# Fitting a Helical Minibinder to a Mixed Polar and Nonpolar Surface

Burying a nonpolar side chain is usually favorable, whereas burying a polar group costs hydration that a new partner must repay. This site posed both problems at once, with aromatic and aliphatic patches lying among charges and exposed backbone. The target was a cysteinyl-tRNA ligase anticodon binding domain-containing protein from Candidatus Magasanikbacteria, possibly a single domain of it. All structures and binding effects described here were predicted, not measured.

Target sequence: MNKIKEKNISPIAYRFFLLQTHYRKQLNFSWEALEAAQNGLKKLQNKVLKLKNENEKIETKKIQADFLKIINDDLNMPEALALIWEAFKDQTIDYNTIIKFDTVLGLDLDQVQEKNIKIPTEVLSLLDQRKTAREKENWSESDRLRDEIKALGFVIKDTSEGQKIF

Starting binder sequence: SEEERRRRRREFLENLLRVMMQMVEFVRELGFPDLARAMMDIIYRIMRAARRAGSGVDLRRALLRYIREFERLFDRALEEAARRQ

Predicted complex (target, then binder):
């Protein structure tokens, strides 16, 4: 319970948690609430990344007006998120519009990248071991660790900036 | 009505500040009273900014500036606590 370093909660998740406050719903601080906020944030980030990669422009004046009305009337974040999630489902929102909403949401959605994909702790540990092996010029161990990571479903690319995982 | 919107905004702020106070107390209980005090100062700044905000968008934007600072202090406290374990 008191092993805080085992908590992998990003600072933006604290922000997302706090910003879901609503006048009719009592919000309480707990690790479970922070974890739920982080899971919701990751889902939102994945949807935004999909919109960015599709790079499709559509007419969104109505959802923009609806979003501003919801936020201006009573800061109803749950209803604003519901609007956004419905728009993702119906494919009635594009990347530029969600980034415009983010000037109010404040979730740094324009900084979402594919390298933010969740990497299992086991894979991260193997990456550290491989980095050490390469520093010691133990190339056979480096190759073994690459194969082990590949068996777990991930691919390593060695670059001038270090190793990158896919 | 305008009175109803003002009441909803006030209740929203009260709920937000209450949760932020819970986080301040958690940081204090972790043994970081200086960080907790700095976080409490941010709460006072939020209260002043909220009195000045006209629209919900204006209020949200003002809150974002202070919440980012608040989250940095909270994260620093967690990192320091983890280092001591």

The 85-residue binder met the target with its first and third helices. Each candidate carried one or two swaps in the binder and was compared with the reference, the best design up to that point.

## Arg5→Asn/Phe74→Tyr

Binder Arg5, in helix 1, formed a salt bridge with target Asp73, while Phe74, in helix 3, lay against target Tyr14 and Phe29. With Arg5→Asn/Phe74→Tyr included, the binder was predicted to fall far short of the reference.

No reliable complex emerged. Losing the ion pair or pushing a hydroxyl into an aromatic patch could each have been responsible.

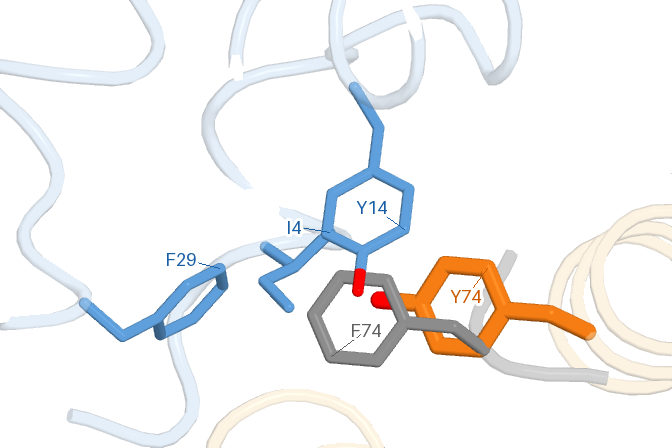
Phe74→Tyr near target Ile4, Tyr14 and Phe29, with the old side chain gray, the new one orange and target residues blue. Each close-up shows one of several predicted models, with close polar atoms joined by dashes; the text follows the consensus of the predictions, so the two can differ.

## Ile67→Val/Gln85→Met

Ile67, in helix 3, touched target Arg15 and Leu19, and the terminal Gln85 touched target Asn2. The Ile67→Val/Gln85→Met variant was a weaker predicted binder than the reference.

Valine reached only Arg15, methionine settled on target Met1, and binder Asp75 lost target Pro11. Thinner packing may have mattered, but neither swap could be blamed individually.

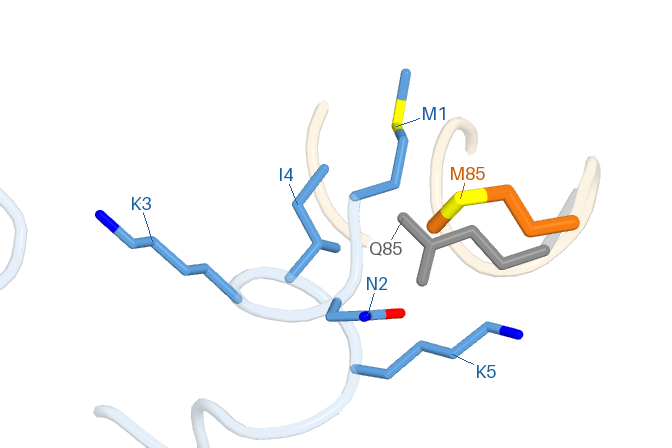
Gln85→Met beside target residues Met1 to Lys5.

## Glu71→Arg

Glu71, in helix 3, rested on target Tyr14 and formed a salt bridge with target Arg15. Once Glu71→Arg was introduced, binding was expected to decrease sharply.

The complex could not be placed with confidence. A long cation beside Arg15 probably introduced repulsion.

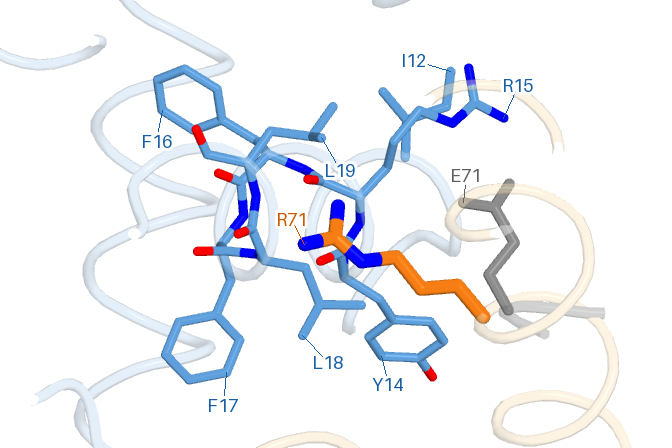
Glu71→Arg laid onto the earlier design's pose, near target Tyr14, Arg15 and Leu18.

## Asn15→Asp

Binder Asn15, in helix 1, made a hydrogen bond to the backbone of target His22. When it came to Asn15→Asp, predicted binding got much worse.

No dependable arrangement was found. Aspartate matches asparagine in size but cannot donate a side-chain hydrogen bond, and its charge is costly to bury, so it was probably a poor partner for this backbone.

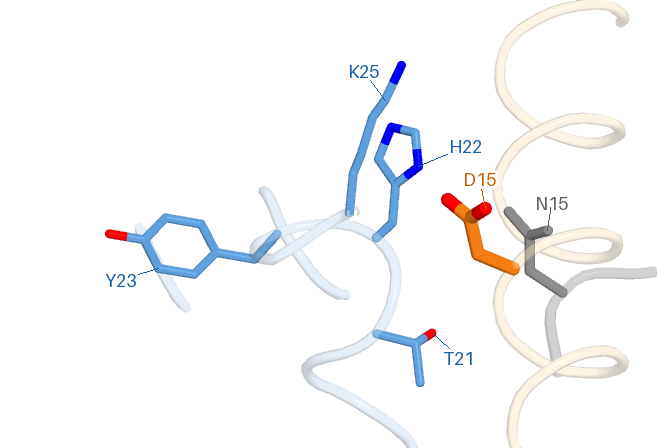
Asn15→Asp beside target Thr21, His22, Tyr23 and Lys25.

## Gln22→Leu/Phe26→Trp

In helix 1, Gln22 hydrogen-bonded to target Asn28 and the backbone of Phe29, while Phe26 leaned on target Phe29 and Trp31. Here Gln22→Leu/Phe26→Trp greatly lowered predicted binding.

The binding mode became uncertain. Leucine could not replace the amide's hydrogen bonds, and tryptophan may have crowded its neighbors, but the effects were not separated.

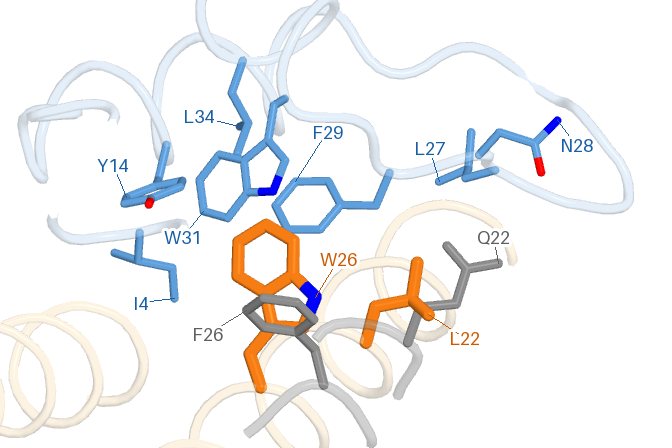
Gln22→Leu/Phe26→Trp near target Asn28, Phe29 and Trp31.

## Arg18→Lys/Arg60→Lys

Binder Arg18, in helix 1, hydrogen-bonded to target Asn28 and the Leu27 backbone. Arg60, in helix 3, bonded to the backbones of target Leu19 and Val104 and touched Met77. Computed affinity following Arg18→Lys/Arg60→Lys decreased.

The model gave no trustworthy complex. Lysine keeps the charge without arginine's reach or spread of donors, which may have mattered at either position. The starting design remained the reference.

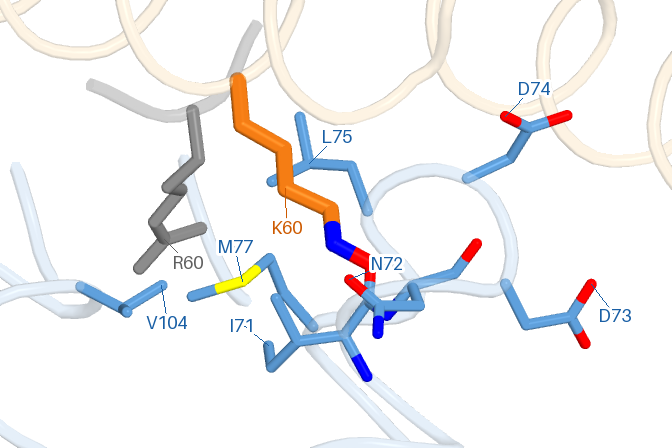
Arg60→Lys near target Leu75, Met77 and Val104.

## Leu64→Asn

Leu64, in helix 3, sat against target Leu19, Val104, Leu105 and Gly106. With Leu64→Asn included, the binder was predicted to outbind the reference.

Asparagine hydrogen-bonded to the Val104 backbone, and binder Arg61 gained a hydrogen bond to target Thr103 and contact with Val104. A small amide apparently suited this edge because backbone groups were available to it. This candidate became the reference.

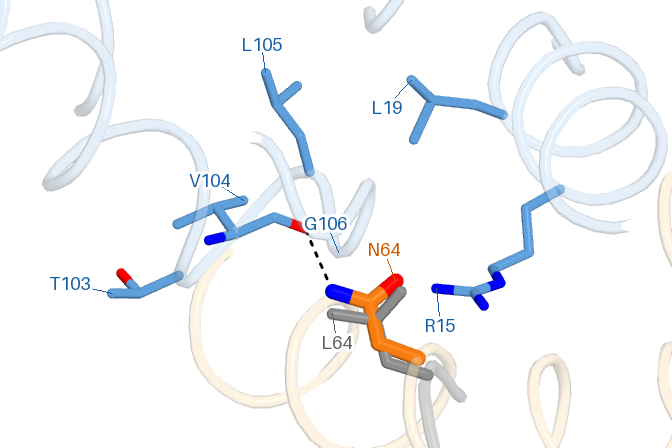
Leu64→Asn near target Arg15, Leu19 and Thr103 to Gly106.

## Arg60→Met

In the new reference, Arg60 touched target Leu19, Met77 and Val104 without its earlier hydrogen bonds. The Arg60→Met variant was a stronger predicted binder.

Methionine nestled against target Leu75 and Val104. Binder Phe12 also reached target Met77, and Asn64 bonded to target Arg15. A flexible, neutral chain probably suited this greasy patch better than a charge. The swap was carried forward.

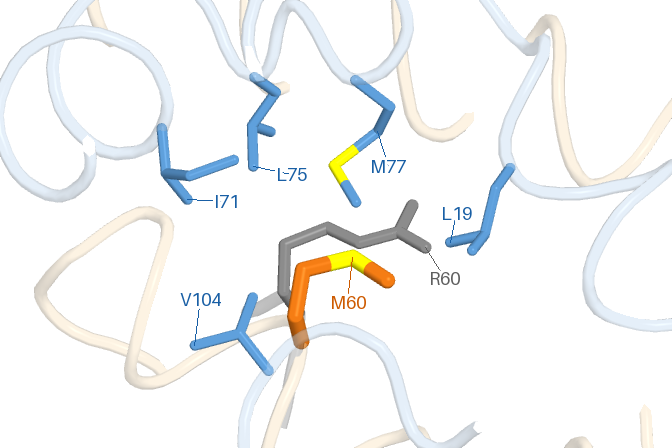
Arg60→Met among target Leu19, Ile71, Leu75, Met77 and Val104.

## Gly56→Phe/Phe74→Trp

The backbone of Gly56, in helix 3, hydrogen-bonded to target Asn72, and Phe74 still met target Tyr14 and Phe29. Once Gly56→Phe/Phe74→Trp was introduced, binding was expected to drop steeply.

No credible complex was obtained. Both swaps added bulk at close contacts, so crowding at either was plausible.

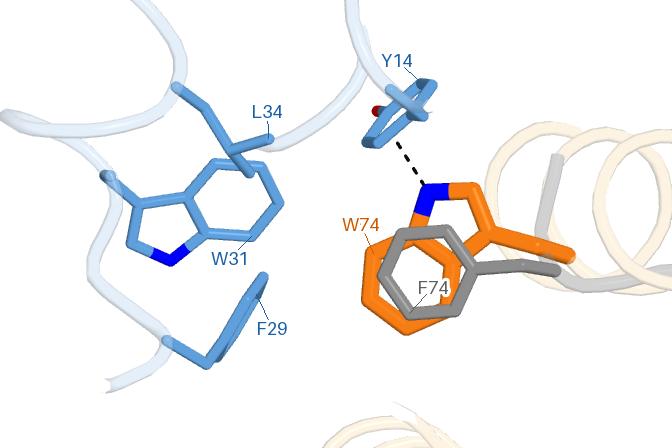
Phe74→Trp near target Tyr14, Phe29, Trp31 and Leu34.

## Glu71→Ala

Glu71 touched target Tyr14 and held Arg15 through a salt bridge and a backbone hydrogen bond. When it came to Glu71→Ala, predicted binding stayed about where it was.

Alanine still touched both residues. The salt bridge was apparently dispensable, perhaps because it barely repaid the cost of desolvation. The reference kept glutamate.

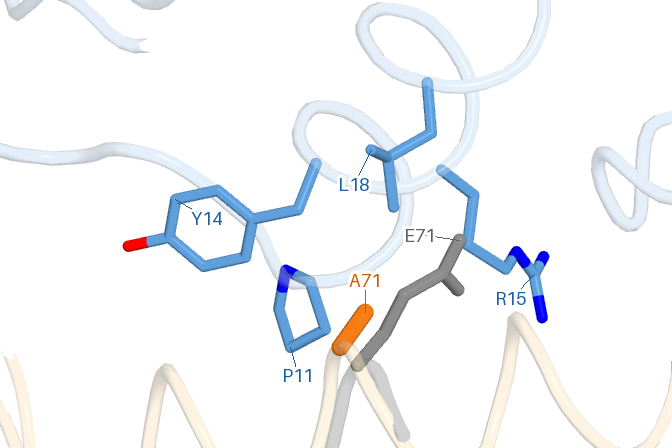
Glu71→Ala near target Pro11, Tyr14, Arg15 and Leu18.

## Ile67→Glu

Ile67 now only grazed target Arg15 and Leu18. Here Ile67→Glu lowered predicted binding, and it was not retained.

Glutamate did form a salt bridge with Arg15. That gain probably failed to pay for placing a carboxylate beside nonpolar Leu18.

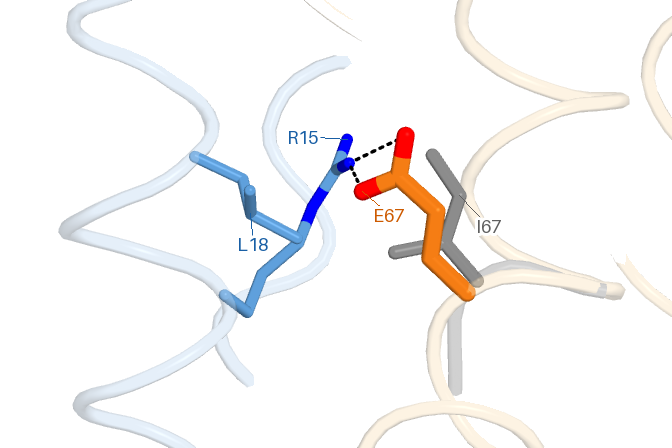
Ile67→Glu beside target Arg15 and Leu18.

## Glu71→Arg

This swap returned in the binder carrying Asn64 and Met60, where Glu71 paired with target Arg15 and touched Tyr14. Computed affinity following Glu71→Arg decreased.

Arginine lay against target Pro11 and Tyr14, and binder Asn15 lost its bond to the target His22 backbone. Since alanine had been tolerated, the added charge or bulk was a likelier cause than the missing salt bridge.

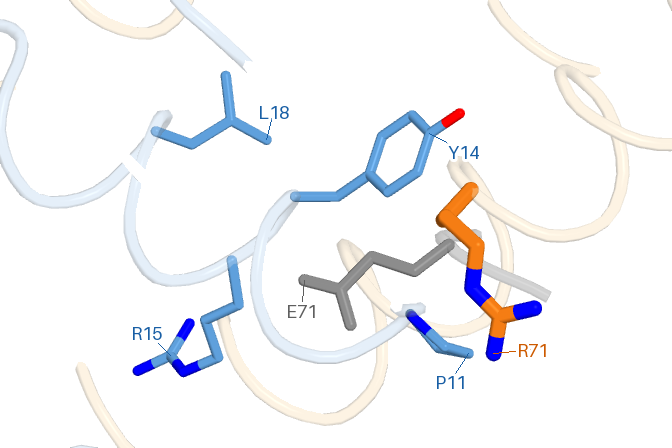
Glu71→Arg near target Pro11, Tyr14, Arg15 and Leu18.

## Phe12→Leu

Phe12, in helix 1, covered target Thr21, Leu75 and Met77. With Phe12→Leu included, the binder was predicted to underperform the reference.

Leucine touched only Leu75, and binder Asn15 lost a bond to the target Tyr23 backbone. The smaller side chain seemed unable to span the patch, and the swap was dropped.

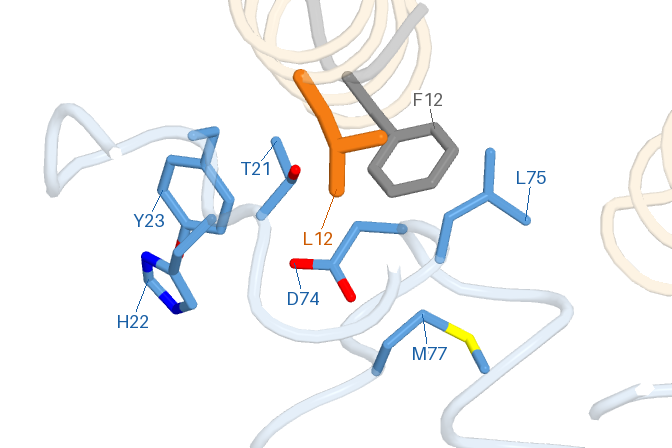
Phe12→Leu near target Thr21, Leu75 and Met77.

## Arg8→Lys/Phe12→Tyr

Arg8, in helix 1, touched target Tyr23, bonded to the Asp73 backbone and formed a salt bridge with Asp74. Phe12 covered target Thr21, Leu75 and Met77. The Arg8→Lys/Phe12→Tyr variant was a far stronger predicted binder than the reference.

Lysine touched Tyr23 and Asp74 without those polar bonds, and tyrosine kept phenylalanine's partners. Further along, binder Arg18 bonded to target Gln26, and Val19 shifted from target Leu18 to Asn28 and Phe29. Helix 1 may have seated better, but the contacts did not explain so large a gain or assign it to either swap. Both entered the reference.

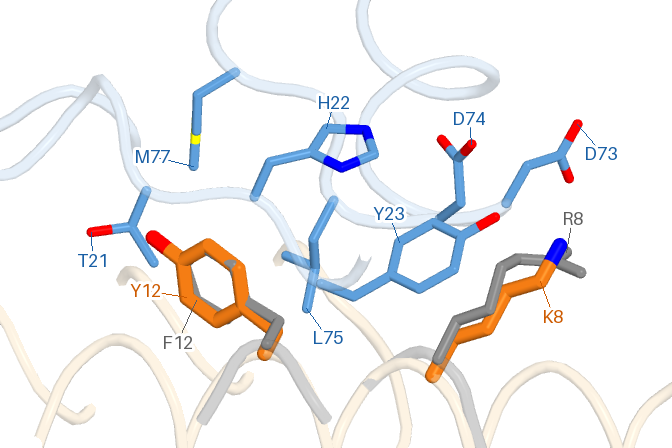
Arg8→Lys/Phe12→Tyr near target Thr21, Tyr23, Asp74, Leu75 and Met77.

## Ala82→Glu

Ala82, near the end of helix 3, brushed target Ile4 and Lys7. Once Ala82→Glu was introduced, binding was expected to decrease.

Glutamate touched target Lys5 without forming a salt bridge, while binder Arg18 and Asn64 lost hydrogen bonds to target Gln26 and Arg15, respectively. The longer side chain may have nudged the binder out of position. Alanine stayed.

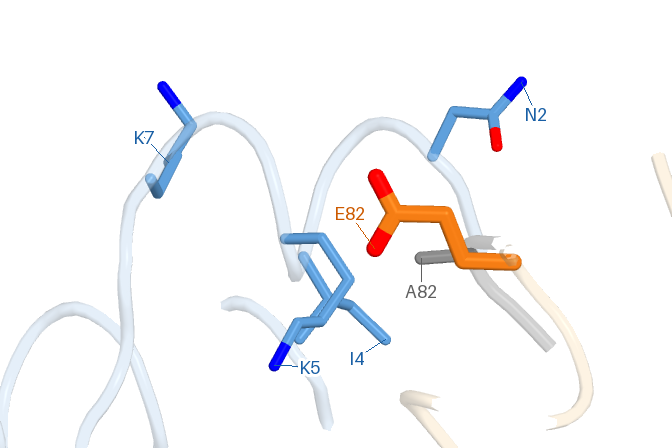
Ala82→Glu near target Asn2, Ile4, Lys5 and Lys7.

## Glu71→Arg

In the reference carrying Lys8 and Tyr12, Glu71 still engaged target Tyr14 and Arg15. When it came to Glu71→Arg in this setting, predicted binding got far worse.

Arginine turned toward target Pro11 and Ile12, and the recently gained contacts of binder Arg18 and Val19 disappeared. Avoiding Arg15 may have disturbed the interface as far away as helix 1.

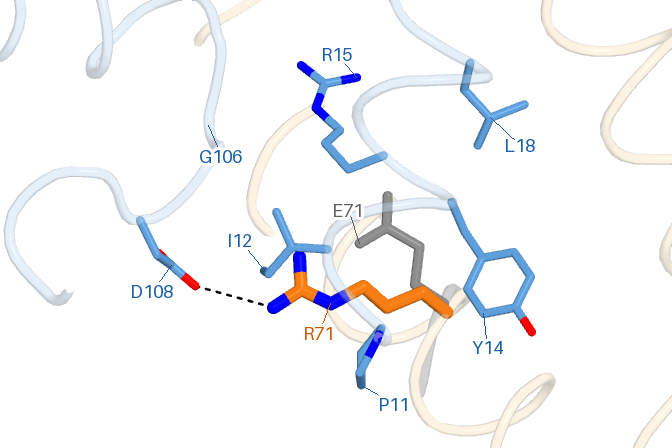
Glu71→Arg near target Pro11, Ile12, Tyr14, Arg15 and Asp108.

## Ile67→Val

Ile67 rested against target Arg15. Here Ile67→Val kept predicted binding roughly steady, and the reference was unchanged.

Valine preserved that contact, so the extra carbon seemed to contribute little. This cast suspicion on Gln85→Met in the earlier pair, although the surrounding design had since changed.

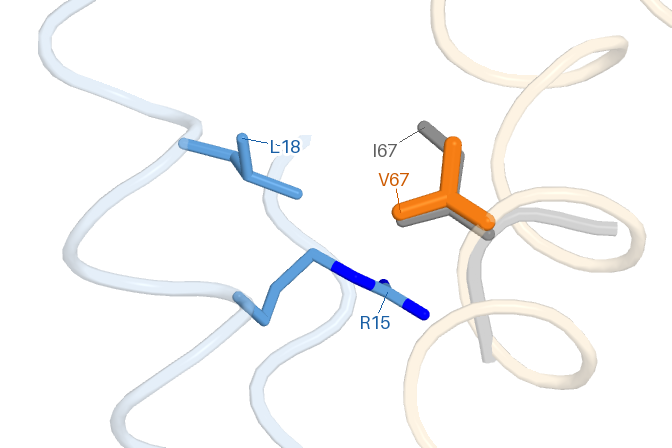
Ile67→Val beside target Arg15 and Leu18.

## Asn15→Gln/Glu71→Arg

Binder Asn15 bonded to the backbones of target His22 and Tyr23, while Glu71 paired with target Arg15. Computed affinity following Asn15→Gln/Glu71→Arg decreased relative to the reference.

Glutamine merely skimmed the loop, its hydrogen bonds gone, and arginine found a salt bridge with target Asp108. Arg71 alone had fared worse still, so the loss could not be pinned on glutamine. Neither swap was kept.

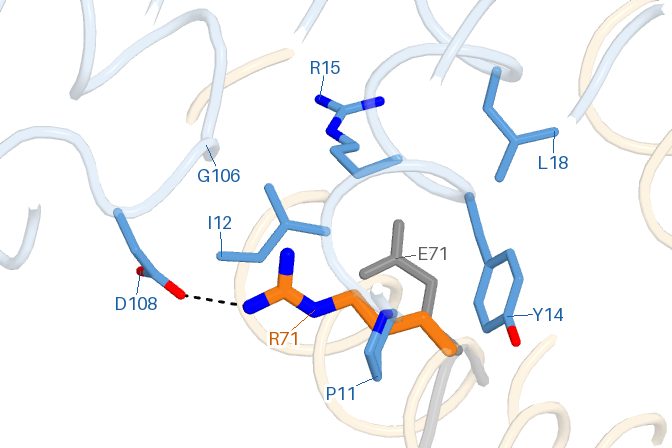
Glu71→Arg near target Pro11, Ile12, Tyr14, Arg15 and Asp108.

## What the predictions favored

The best design carried Arg8→Lys/Phe12→Tyr/Arg60→Met/Leu64→Asn. It had a confidently modelled interface and was predicted to bind far better than the starting design.

Final binder sequence: SEEERRRKRREYLENLLRVMMQMVEFVRELGFPDLARAMMDIIYRIMRAARRAGSGVDLMRALNRYIREFERLFDRALEEAARRQ

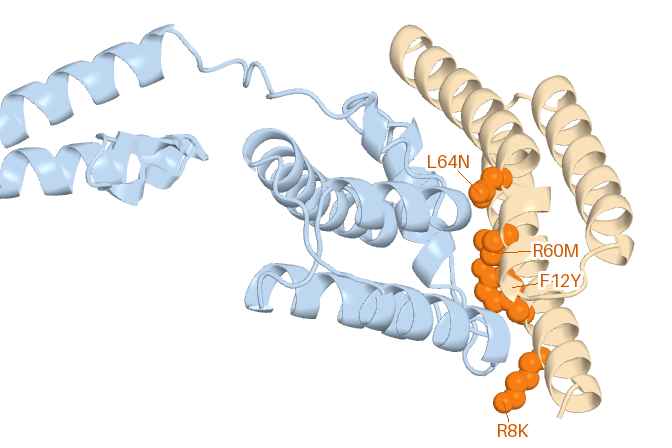
The final complex, with the target pale blue, the binder pale orange and side chains that differ from the start shown as orange spheres.

Over the target's Leu75, Met77 and Val104 patch, the predictions favored an aromatic ring at binder position 12, best as tyrosine accompanied by Lys8, and neutral methionine at 60. Against target backbone, they favored short amides: Asn15 at His22 and Tyr23, and Asn64 near Thr103 and Arg15.

Binder Arg5, Arg18, Gln22, Phe26, Gly56 and Phe74 also carried the modelled interface. They were changed only in pairs that lowered predicted binding, so keeping them was prudent, although their individual importance remained unresolved.

Beside target Arg15, the predictions accepted isoleucine or valine at binder position 67 and glutamate or alanine at 71. They disfavored arginine at 71, leucine at 12, and acidic side chains at 15, 67 and 82, even where a new salt bridge formed.